# Fitting a nanobody to a LytTR-type domain

A surface that combines an exposed strand with aromatic helical side chains poses a mixed chemical problem. The strand's backbone needs precisely placed hydrogen-bond partners, while the rings call for nonpolar surface of complementary shape. Such a site occurs on the target studied here, an HTH LytTR-type domain-containing protein from Blautia wexlerae, and the binder was a nanobody. All outcomes are predictions drawn from modeled complexes, and neither structures nor affinities were measured.

Target sequence: MTLNDVDYLEAQNKQVLVCLSNGTTLKIRELFAKCEGVFTPAKGFFKCHRSYIVNLSHIKQFTRTMVTTGISSVPISRNNYSAFKDAYFSYMFDSNSG

Starting nanobody: QVQLAETGGGLVQPGGARTLSCAASESISRFKIMGWYRQAPGKPRELVAEILSFGLLIYGDSLKGRFTISRDNAANTVNLQMNNLAPEDTALYYCNAKTSPTPSGDEYWGQGTQVTVSS

Modelled complex:
């Protein structure tokens, strides 16, 4: 598994679900905060909700409240939308415009 | 100069459907972001939907999944499918196109097409 295989992570009661692009979900016994240190903005990940980290390059659509990757949608915290949108545009247009 | 022309507006009954089309005078491949905005009387202009050059879709808050934006490169149009229309969808609908996500780019607007949902 590489970081680019990941669509998003979800915190679940002392476990983290790692949702992959191929539809596979992995469960790891790890603190979500530790995953935040691995799946960082510099690597193209953004914590859009207290319980979710999303891979910016795998997003297909979003609204103010929801982000959709291939097979799943995850929430955006109401006070994170502006920061999320700024991070998305910065990462995707700056990274991919060259 | 780039010109954007909207078609497909008109009077529609509640629950009805409409497809709006935006034709550009130049290739739509020049734009990083194209989309639809709307303005009802007495309200600020609001985002309906945008489509980015690499296919990402952004939808406004009030649509409840009823609207779909798409790009037709062969027709050189950006289209808005509107379903289950309600009186609150009554507005002047504008096509918008941007050459950049930043203010340093150019931005173009159509003159708008009126959609009226009568109750």
């Amino acid at each position: 598994m590489t970081l680019n295989d990941v669509d998003y992570l979800e915190a679940q009661n002392k476990q983290v679900l790692v949702c992959l692009s191929n539809g596979t979900t992995l469960k790891i016994r790890e603190l979500f905060a530790k995953c935040e240190g691995v799946f960082t903005p510099a690597k193209g990940f953004f914590k859009c909700h207290r319980s979710y980290i999303v891979n910016l390059s795998h997003i297909k659509q979003f609204t103010r409240t929801m982000v959709t990757t291939g097979i799943s949608s995850v929430p955006i915290s109401r006070n994170n939308y502006s920061a999320f949108k700024d991070a998305y545009f910065s990462y995707m247009f700056d990274s991919n415009s060259g | 100069q780039v010109q954007l022309a909207e078609t497909g507006g008109g009077l529609v009954q509640p629950g009805g459907a409409r497809t709006l089309s935006c034709a550009a005078s130049e290739s739509i491949s020049r734009f990083k972001i194209m989309g639809w905005y709307r303005q009802a009387p007495g309200k600020p202009r609001e985002l309906v939907a945008e489509i980015l050059s690499f296919g990402l879709l952004i939808y406004g808050d009030s649509l409840k999944g009823r609207f779909t934006i798409s790009r037709d490169n062969a027709a050189n149009t950006v289209n808005l499918q509107m379903n289950n229309l309600a009186p609150e969808d009554t507005a002047l609908y504008y096509c918008n196109a941007k050459t950049s996500p930043t203010p340093s780019g150019d931005e173009y607007w159509g003159q708008g097409t009126q959609v009226t949902v009568s109750s």

Numbering runs sequentially along each chain, without an antibody scheme. In the starting model, the binder's CDR2 paired with the target strand spanning K60 to F62, and all three CDRs met a helical patch comprising target Y88, F89, M92 and F93. Binder framework residue D61 formed a salt bridge with target R64. Every mutation was made in the parent, meaning the best nanobody so far.

## Trial 1: K32T

Binder K32, in CDR1, lay against target F93. The predicted verdict on K32T was a large loss. No reliable binding mode emerged, perhaps because threonine is too short to cover the ring as lysine's hydrocarbon stem did.

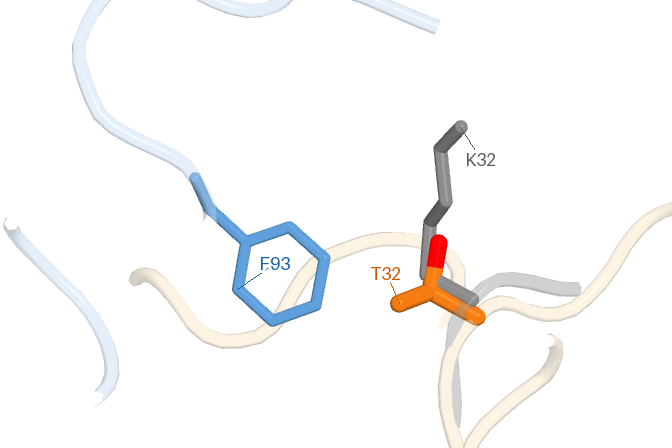
K32T beside target F93, with the old side chain gray, the new one orange and target residues blue. Throughout, dashed lines are the polar contacts of just the one model drawn; the text counts only contacts that most of the models share.

## Trial 2: F54M and I58L

In CDR2, F54 contacted target Y88, M92 and F93, and I58 contacted target F62 and F89. With F54M and I58L, affinity was expected to fall sharply. The complex could not be modeled with confidence. Both replacements were nonpolar, so shape may have mattered, but neither could be blamed individually.

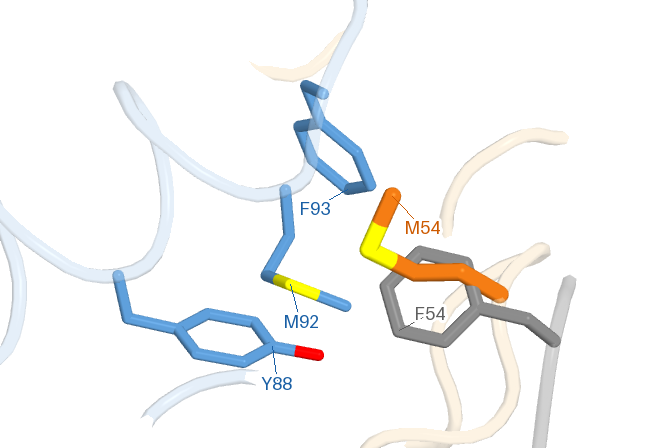
F54M with target Y88, M92 and F93.

## Trial 3: Y59D and P101F

CDR2 residue Y59 made a backbone hydrogen bond with target F62, while P101 in CDR3 rested on target F89 and F93. The computed consequence of Y59D and P101F was greatly weakened binding. The nanobody's placement became uncertain. Either the new charge or the bulky new ring could have been responsible.

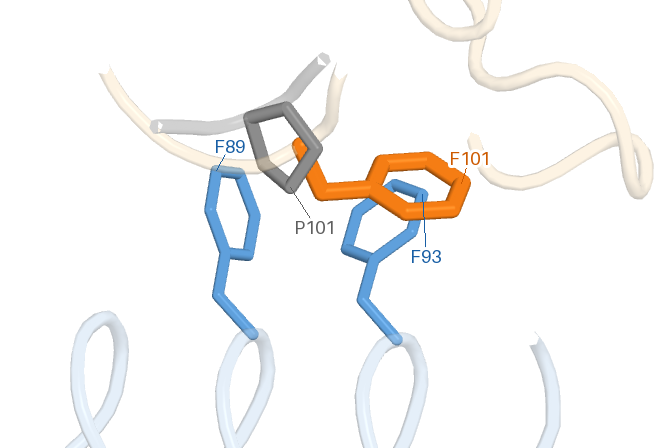
P101F, laid onto the earlier design's pose, with target F89 and F93.

## Trial 4: F54N and Y59F

Binder F54 sat among target Y88, M92 and F93, and Y59 paired with the backbone of target F62. Following F54N and Y59F, predicted binding was enhanced, and this variant became the parent.

N54 hydrogen-bonded to target Y88, while F59 kept the backbone pairing and leaned on target Q61. Binder L52 also reached target F89, and binder D61 bonded to the backbone of target R64. An amide suits tyrosine's polar hydroxyl, although this trial could not apportion the credit.

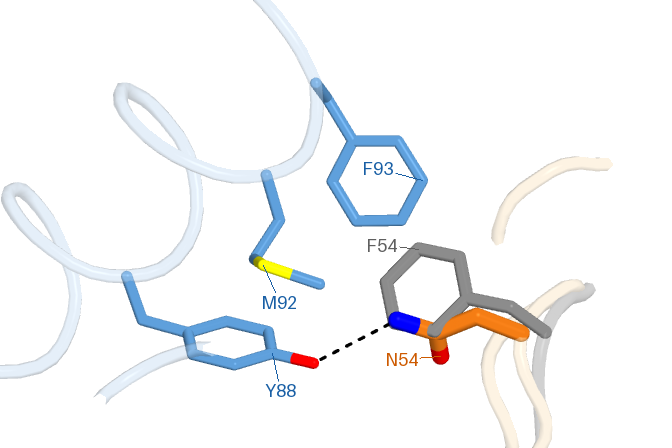
F54N with target Y88, M92 and F93.

## Trial 5: L57A

Binder L57 formed backbone hydrogen bonds with target K60 and F62. Introducing L57A brought a decline in predicted binding. A57 kept only the link to F62, and binder P101 lost target F93. A larger side chain may have steadied the strand pairing, even though the bonds belonged to the backbone.

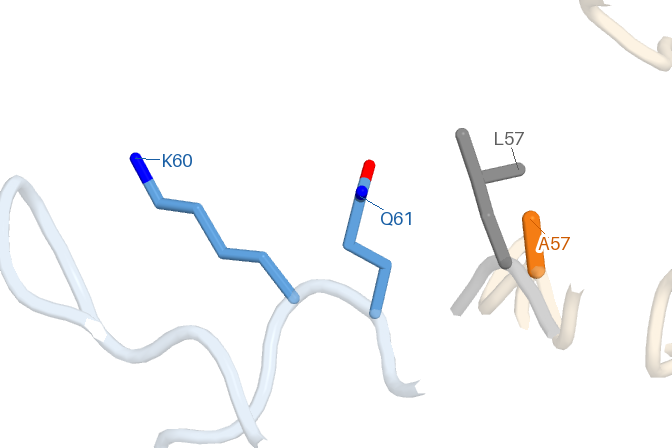
L57A with target K60 and Q61.

## Trial 6: L52M

In CDR2, L52 nestled against target Y88, F89 and F93. L52M was judged a loss in the model. Methionine retained F89 and F93 but not Y88, and binder I33 lost target F89. Branched leucine probably filled this aromatic corner better than a flexible, linear chain.

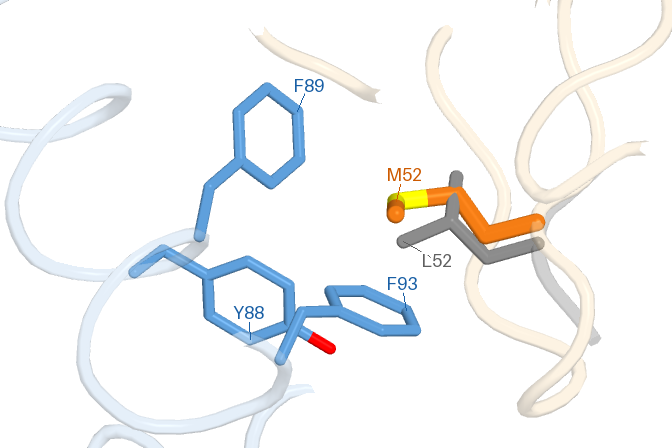
L52M with target Y88, F89 and F93.

## Trial 7: S53I and G55W

CDR2 residues S53 and G55 only grazed target F93 and K60, respectively. With S53I and G55W, affinity was expected to stay about the same, and the parent was retained. The new residues remained peripheral, suggesting that their bulk found little to cover. Binder D61 lost its bond to the backbone of target R64.

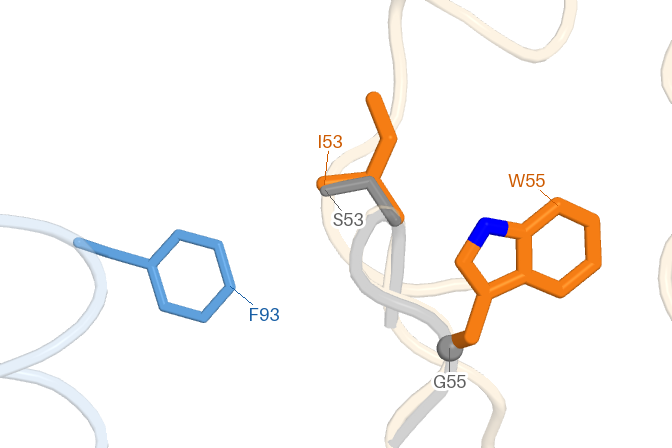
S53I and G55W with target F93.

## Trial 8: L56K, I58T and F59H

Binder L56 contacted target I59, K60, F62 and Y88, while binder I58 touched target F62. Binder F59 lay on target Q61 and paired with the F62 backbone. The predicted consequence of L56K, I58T and F59H was much weaker binding. No dependable complex was obtained. Making these nonpolar positions polar together probably undermined packing along the strand.

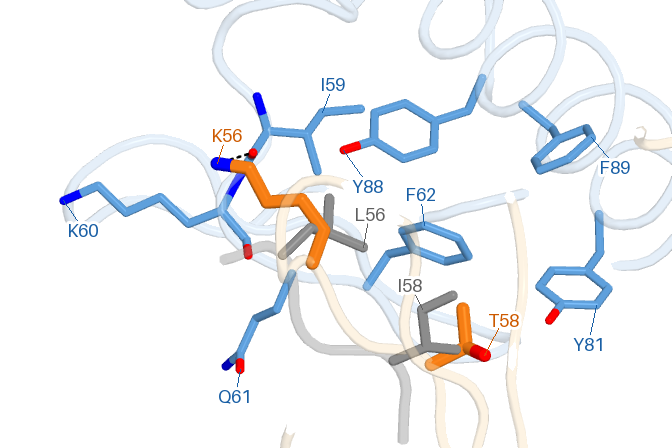
L56K and I58T with target I59, K60, Q61, F62, Y81, Y88 and F89.

## Trial 9: F59D

The ring of binder F59 covered target Q61, beside its backbone bond to target F62. Following F59D, predicted binding was greatly reduced.

Aspartate kept the backbone bond and hydrogen-bonded to Q61, which binder L57 now also touched. Binder D61 lost its bond to the backbone of target R64. The new hydrogen bond apparently could not repay the loss of the ring and the cost of drawing a carboxylate out of water.

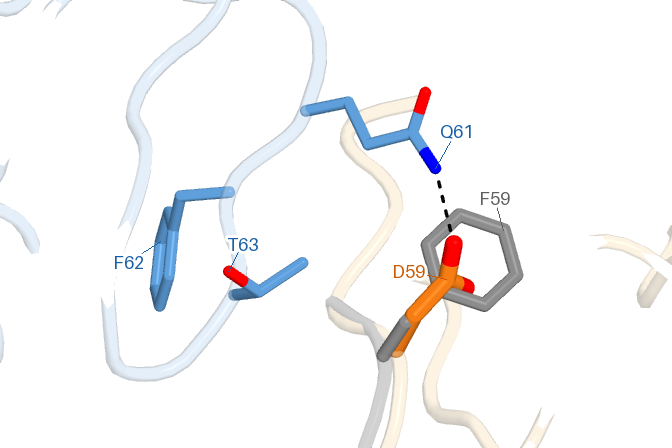
F59D with target Q61, F62 and T63.

## Trial 10: L56N and I58L

Binder L56 fitted among target I59, K60, F62 and Y88, and binder I58 adjoined target F62. Introducing L56N and I58L produced a steep decline in computed binding.

L58 still touched F62. N56 contacted K60 and hydrogen-bonded to Y88 and the I59 backbone, but left F62, while binder N54 lost its bond to Y88. The new amide may have competed with N54 and sacrificed nonpolar packing, though I58L could also have contributed.

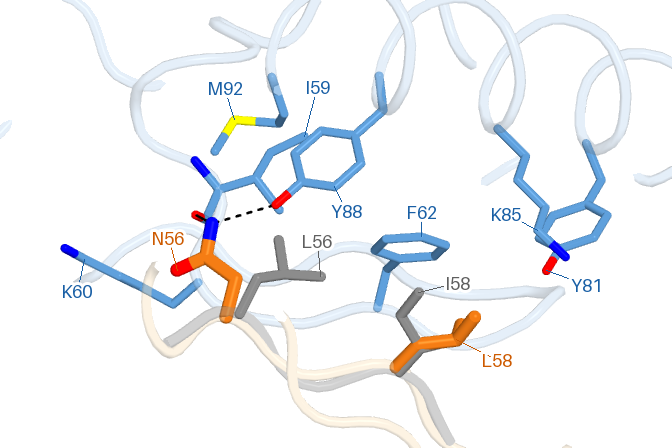
L56N and I58L with target I59, K60, F62, Y81, K85, Y88 and M92.

## Trial 11: I33Y

CDR1 residue I33 abutted target F89. The modeled verdict on I33Y was a large loss. Tyrosine still touched F89, and binder L57 gained target Q61, so the contacts did not explain the result. Crowding by the larger ring was one possibility.

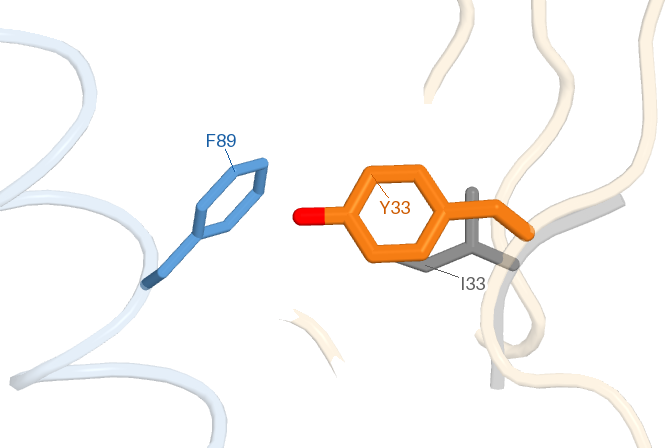
I33Y with target F89.

## Trial 12: S53D, G55E and L57Y

Binder S53 and G55 skirted target F93 and K60, respectively, while L57 paired with the backbone of target K60 and F62. With S53D, G55E and L57Y, affinity was expected to drop steeply. The contacts were essentially unchanged and offered no explanation. Added negative charge or the bulk of tyrosine might have carried a cost.

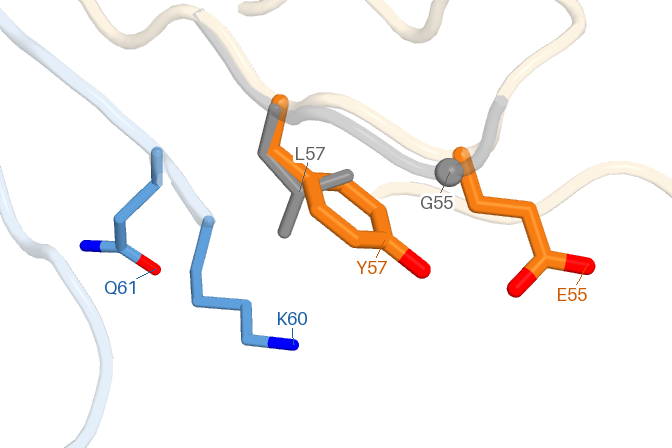
L57Y and G55E with target K60 and Q61.

## Trial 13: F59H and T102V

Binder F59 rested on target Q61, and T102 in CDR3 brushed target D94. The computed consequence of F59H and T102V was weakened binding. H59 preserved the packing and the backbone bond to target F62, and added a hydrogen bond to Q61. V102 made no lasting contact. Histidine may have been too polar, but its effect was not isolated.

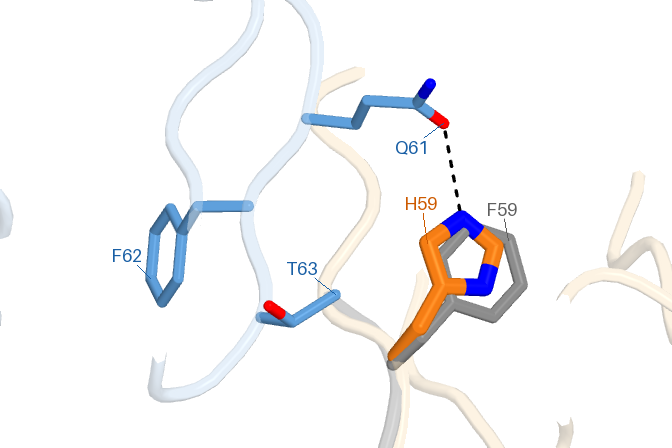
F59H with target Q61, F62 and T63.

## Trial 14: N54E and P101A

Binder N54 hydrogen-bonded to target Y88, and P101 contacted target F89 and F93. Following N54E and P101A, predicted binding was greatly reduced. No convincing pose remained. Glutamate brought charge near an aromatic patch and alanine offered it less surface, so either could have been at fault.

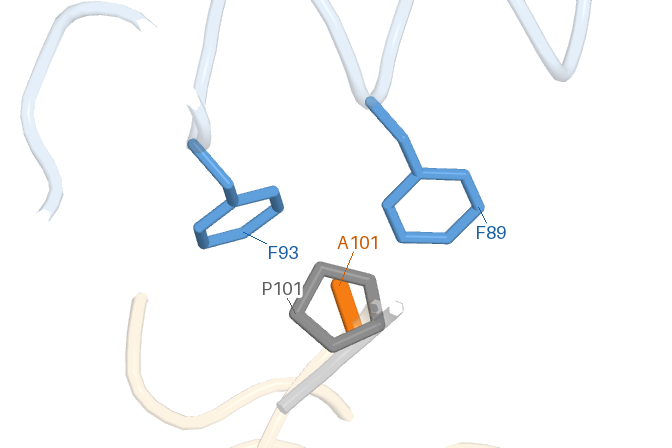
P101A with target F89 and F93.

## Trial 15: G55E and F59H

Binder G55 lay at the fringe of target K60, and F59 covered target Q61. Introducing G55E and F59H gave a decline in predicted binding. E55 formed no salt bridge with K60. H59 again touched and hydrogen-bonded to Q61 while pairing with target F62. The resemblance to trial 13 cast suspicion on the shared histidine.

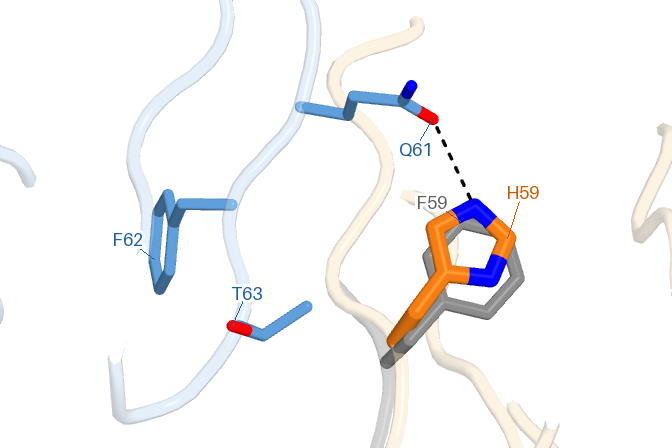
F59H with target Q61, F62 and T63.

## Trial 16: F59Y, P101V and S104D

Binder F59 lay on target Q61, P101 met target F89 and F93, and S104 in CDR3 had no persistent target contact. Together, F59Y, P101V and S104D were a predicted gain, and all were carried into the new parent.

Y59 and V101 kept their predecessors' contacts, D104 had no stable partner, and binder I33 lost target F89. Valine may have fitted the rings better, but the contacts neither explained the gain nor singled out a mutation.

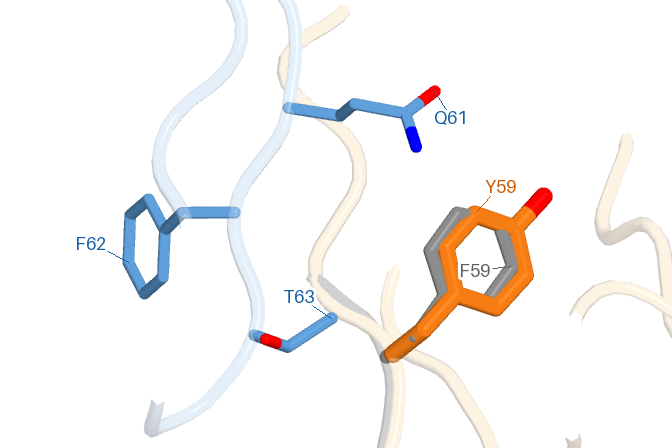
F59Y with target Q61, F62 and T63.

## Trial 17: L56V

Binder L56 was lodged among target I59, K60, F62 and Y88. With L56V, affinity was expected to increase, and this variant became the parent.

Valine kept the same partners. Binder L52 gained target Y88, while binder I58 lost target F89. Valine's compact shape and preference for strand conformations may have let CDR2 seat more comfortably without giving up nonpolar contact.

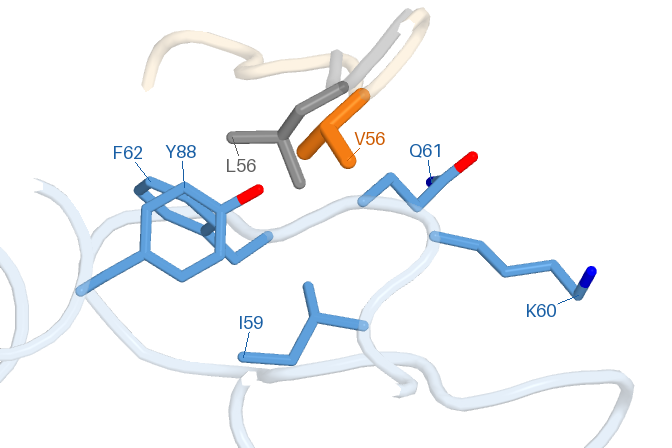
L56V with target I59, K60, Q61, F62 and Y88.

## Trial 18: N54S, I58S and V101A

Binder N54 bonded to target Y88 and touched target F93, I58 contacted target F62, and V101 met target F89 and F93. The predicted consequence of N54S, I58S and V101A was much weaker binding. The binding geometry became unreliable. Shortening all these side chains probably removed too much contact surface.

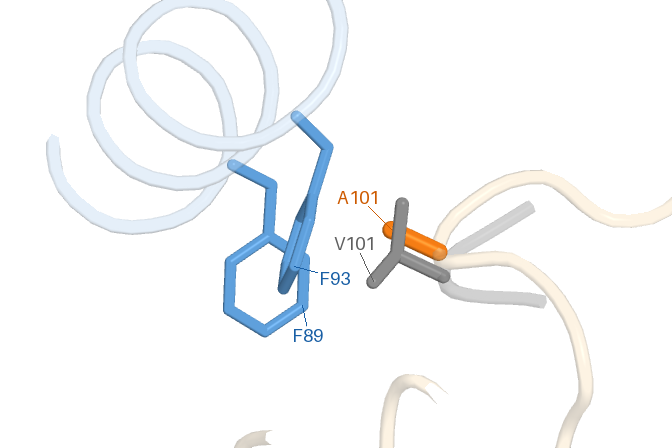
V101A with target F89 and F93.

## Trial 19: N54F

Binder N54 supplied a hydrogen bond to target Y88 and contact with target F93. Following N54F, modeled binding was reduced.

The restored ring contacted target Y88, M92 and F93, and binder I58 regained target F89, but binder V56 lost target F62 and Y88. Phenylalanine probably displaced its neighbor as well as forfeiting the hydrogen bond. This single reversal supported a contribution from asparagine in trial 4.

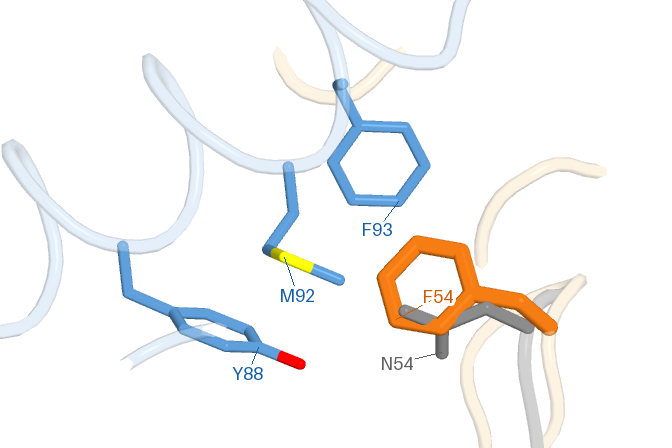
N54F with target Y88, M92 and F93.

## The resulting design

The best design came from trial 17. It differed from the start by F54N, L56V, P101V and S104D, position 59 having returned to tyrosine. Its interface was modeled with confidence, and its predicted binding was far better than the starting nanobody's.

Final nanobody: QVQLAETGGGLVQPGGARTLSCAASESISRFKIMGWYRQAPGKPRELVAEILSNGVLIYGDSLKGRFTISRDNAANTVNLQMNNLAPEDTALYYCNAKTSVTPDGDEYWGQGTQVTVSS

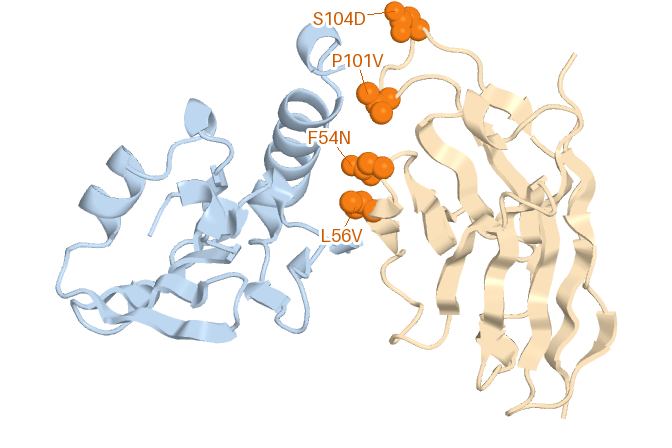
The final complex, with the target pale blue, the binder pale orange and side chains that differ from the start as orange spheres.

## What this target wants from a binder

The predictions favored a CDR2 strand paired with target K60 and F62 through the backbone of binder positions 57 and 59, with leucine at 57 and phenylalanine or tyrosine at 59 covering target Q61. Branched nonpolar residues suited the adjoining surfaces: binder L52 against target Y88, F89 and F93, V56 among target I59, K60, F62 and Y88, and I58 against target F62. Binder position 54 favored asparagine bonded to target Y88. The best design also had valine at 101 against target F89 and F93, and retained the salt bridge from binder D61 to target R64, though neither was tested alone.

The predictions argued against threonine at binder position 32, tyrosine at 33, methionine at 52, phenylalanine at 54, alanine at 57 and aspartate at 59. Less certainly, because these mutations came in groups, they disfavored polar residues at 56 and 58, histidine at 59, and alanine or phenylalanine at 101. Added bulk at 53 and 55 brought no predicted benefit. Overall, the models favored snug nonpolar packing around a paired backbone, and extra hydrogen bonds did not reliably make up for disturbing it.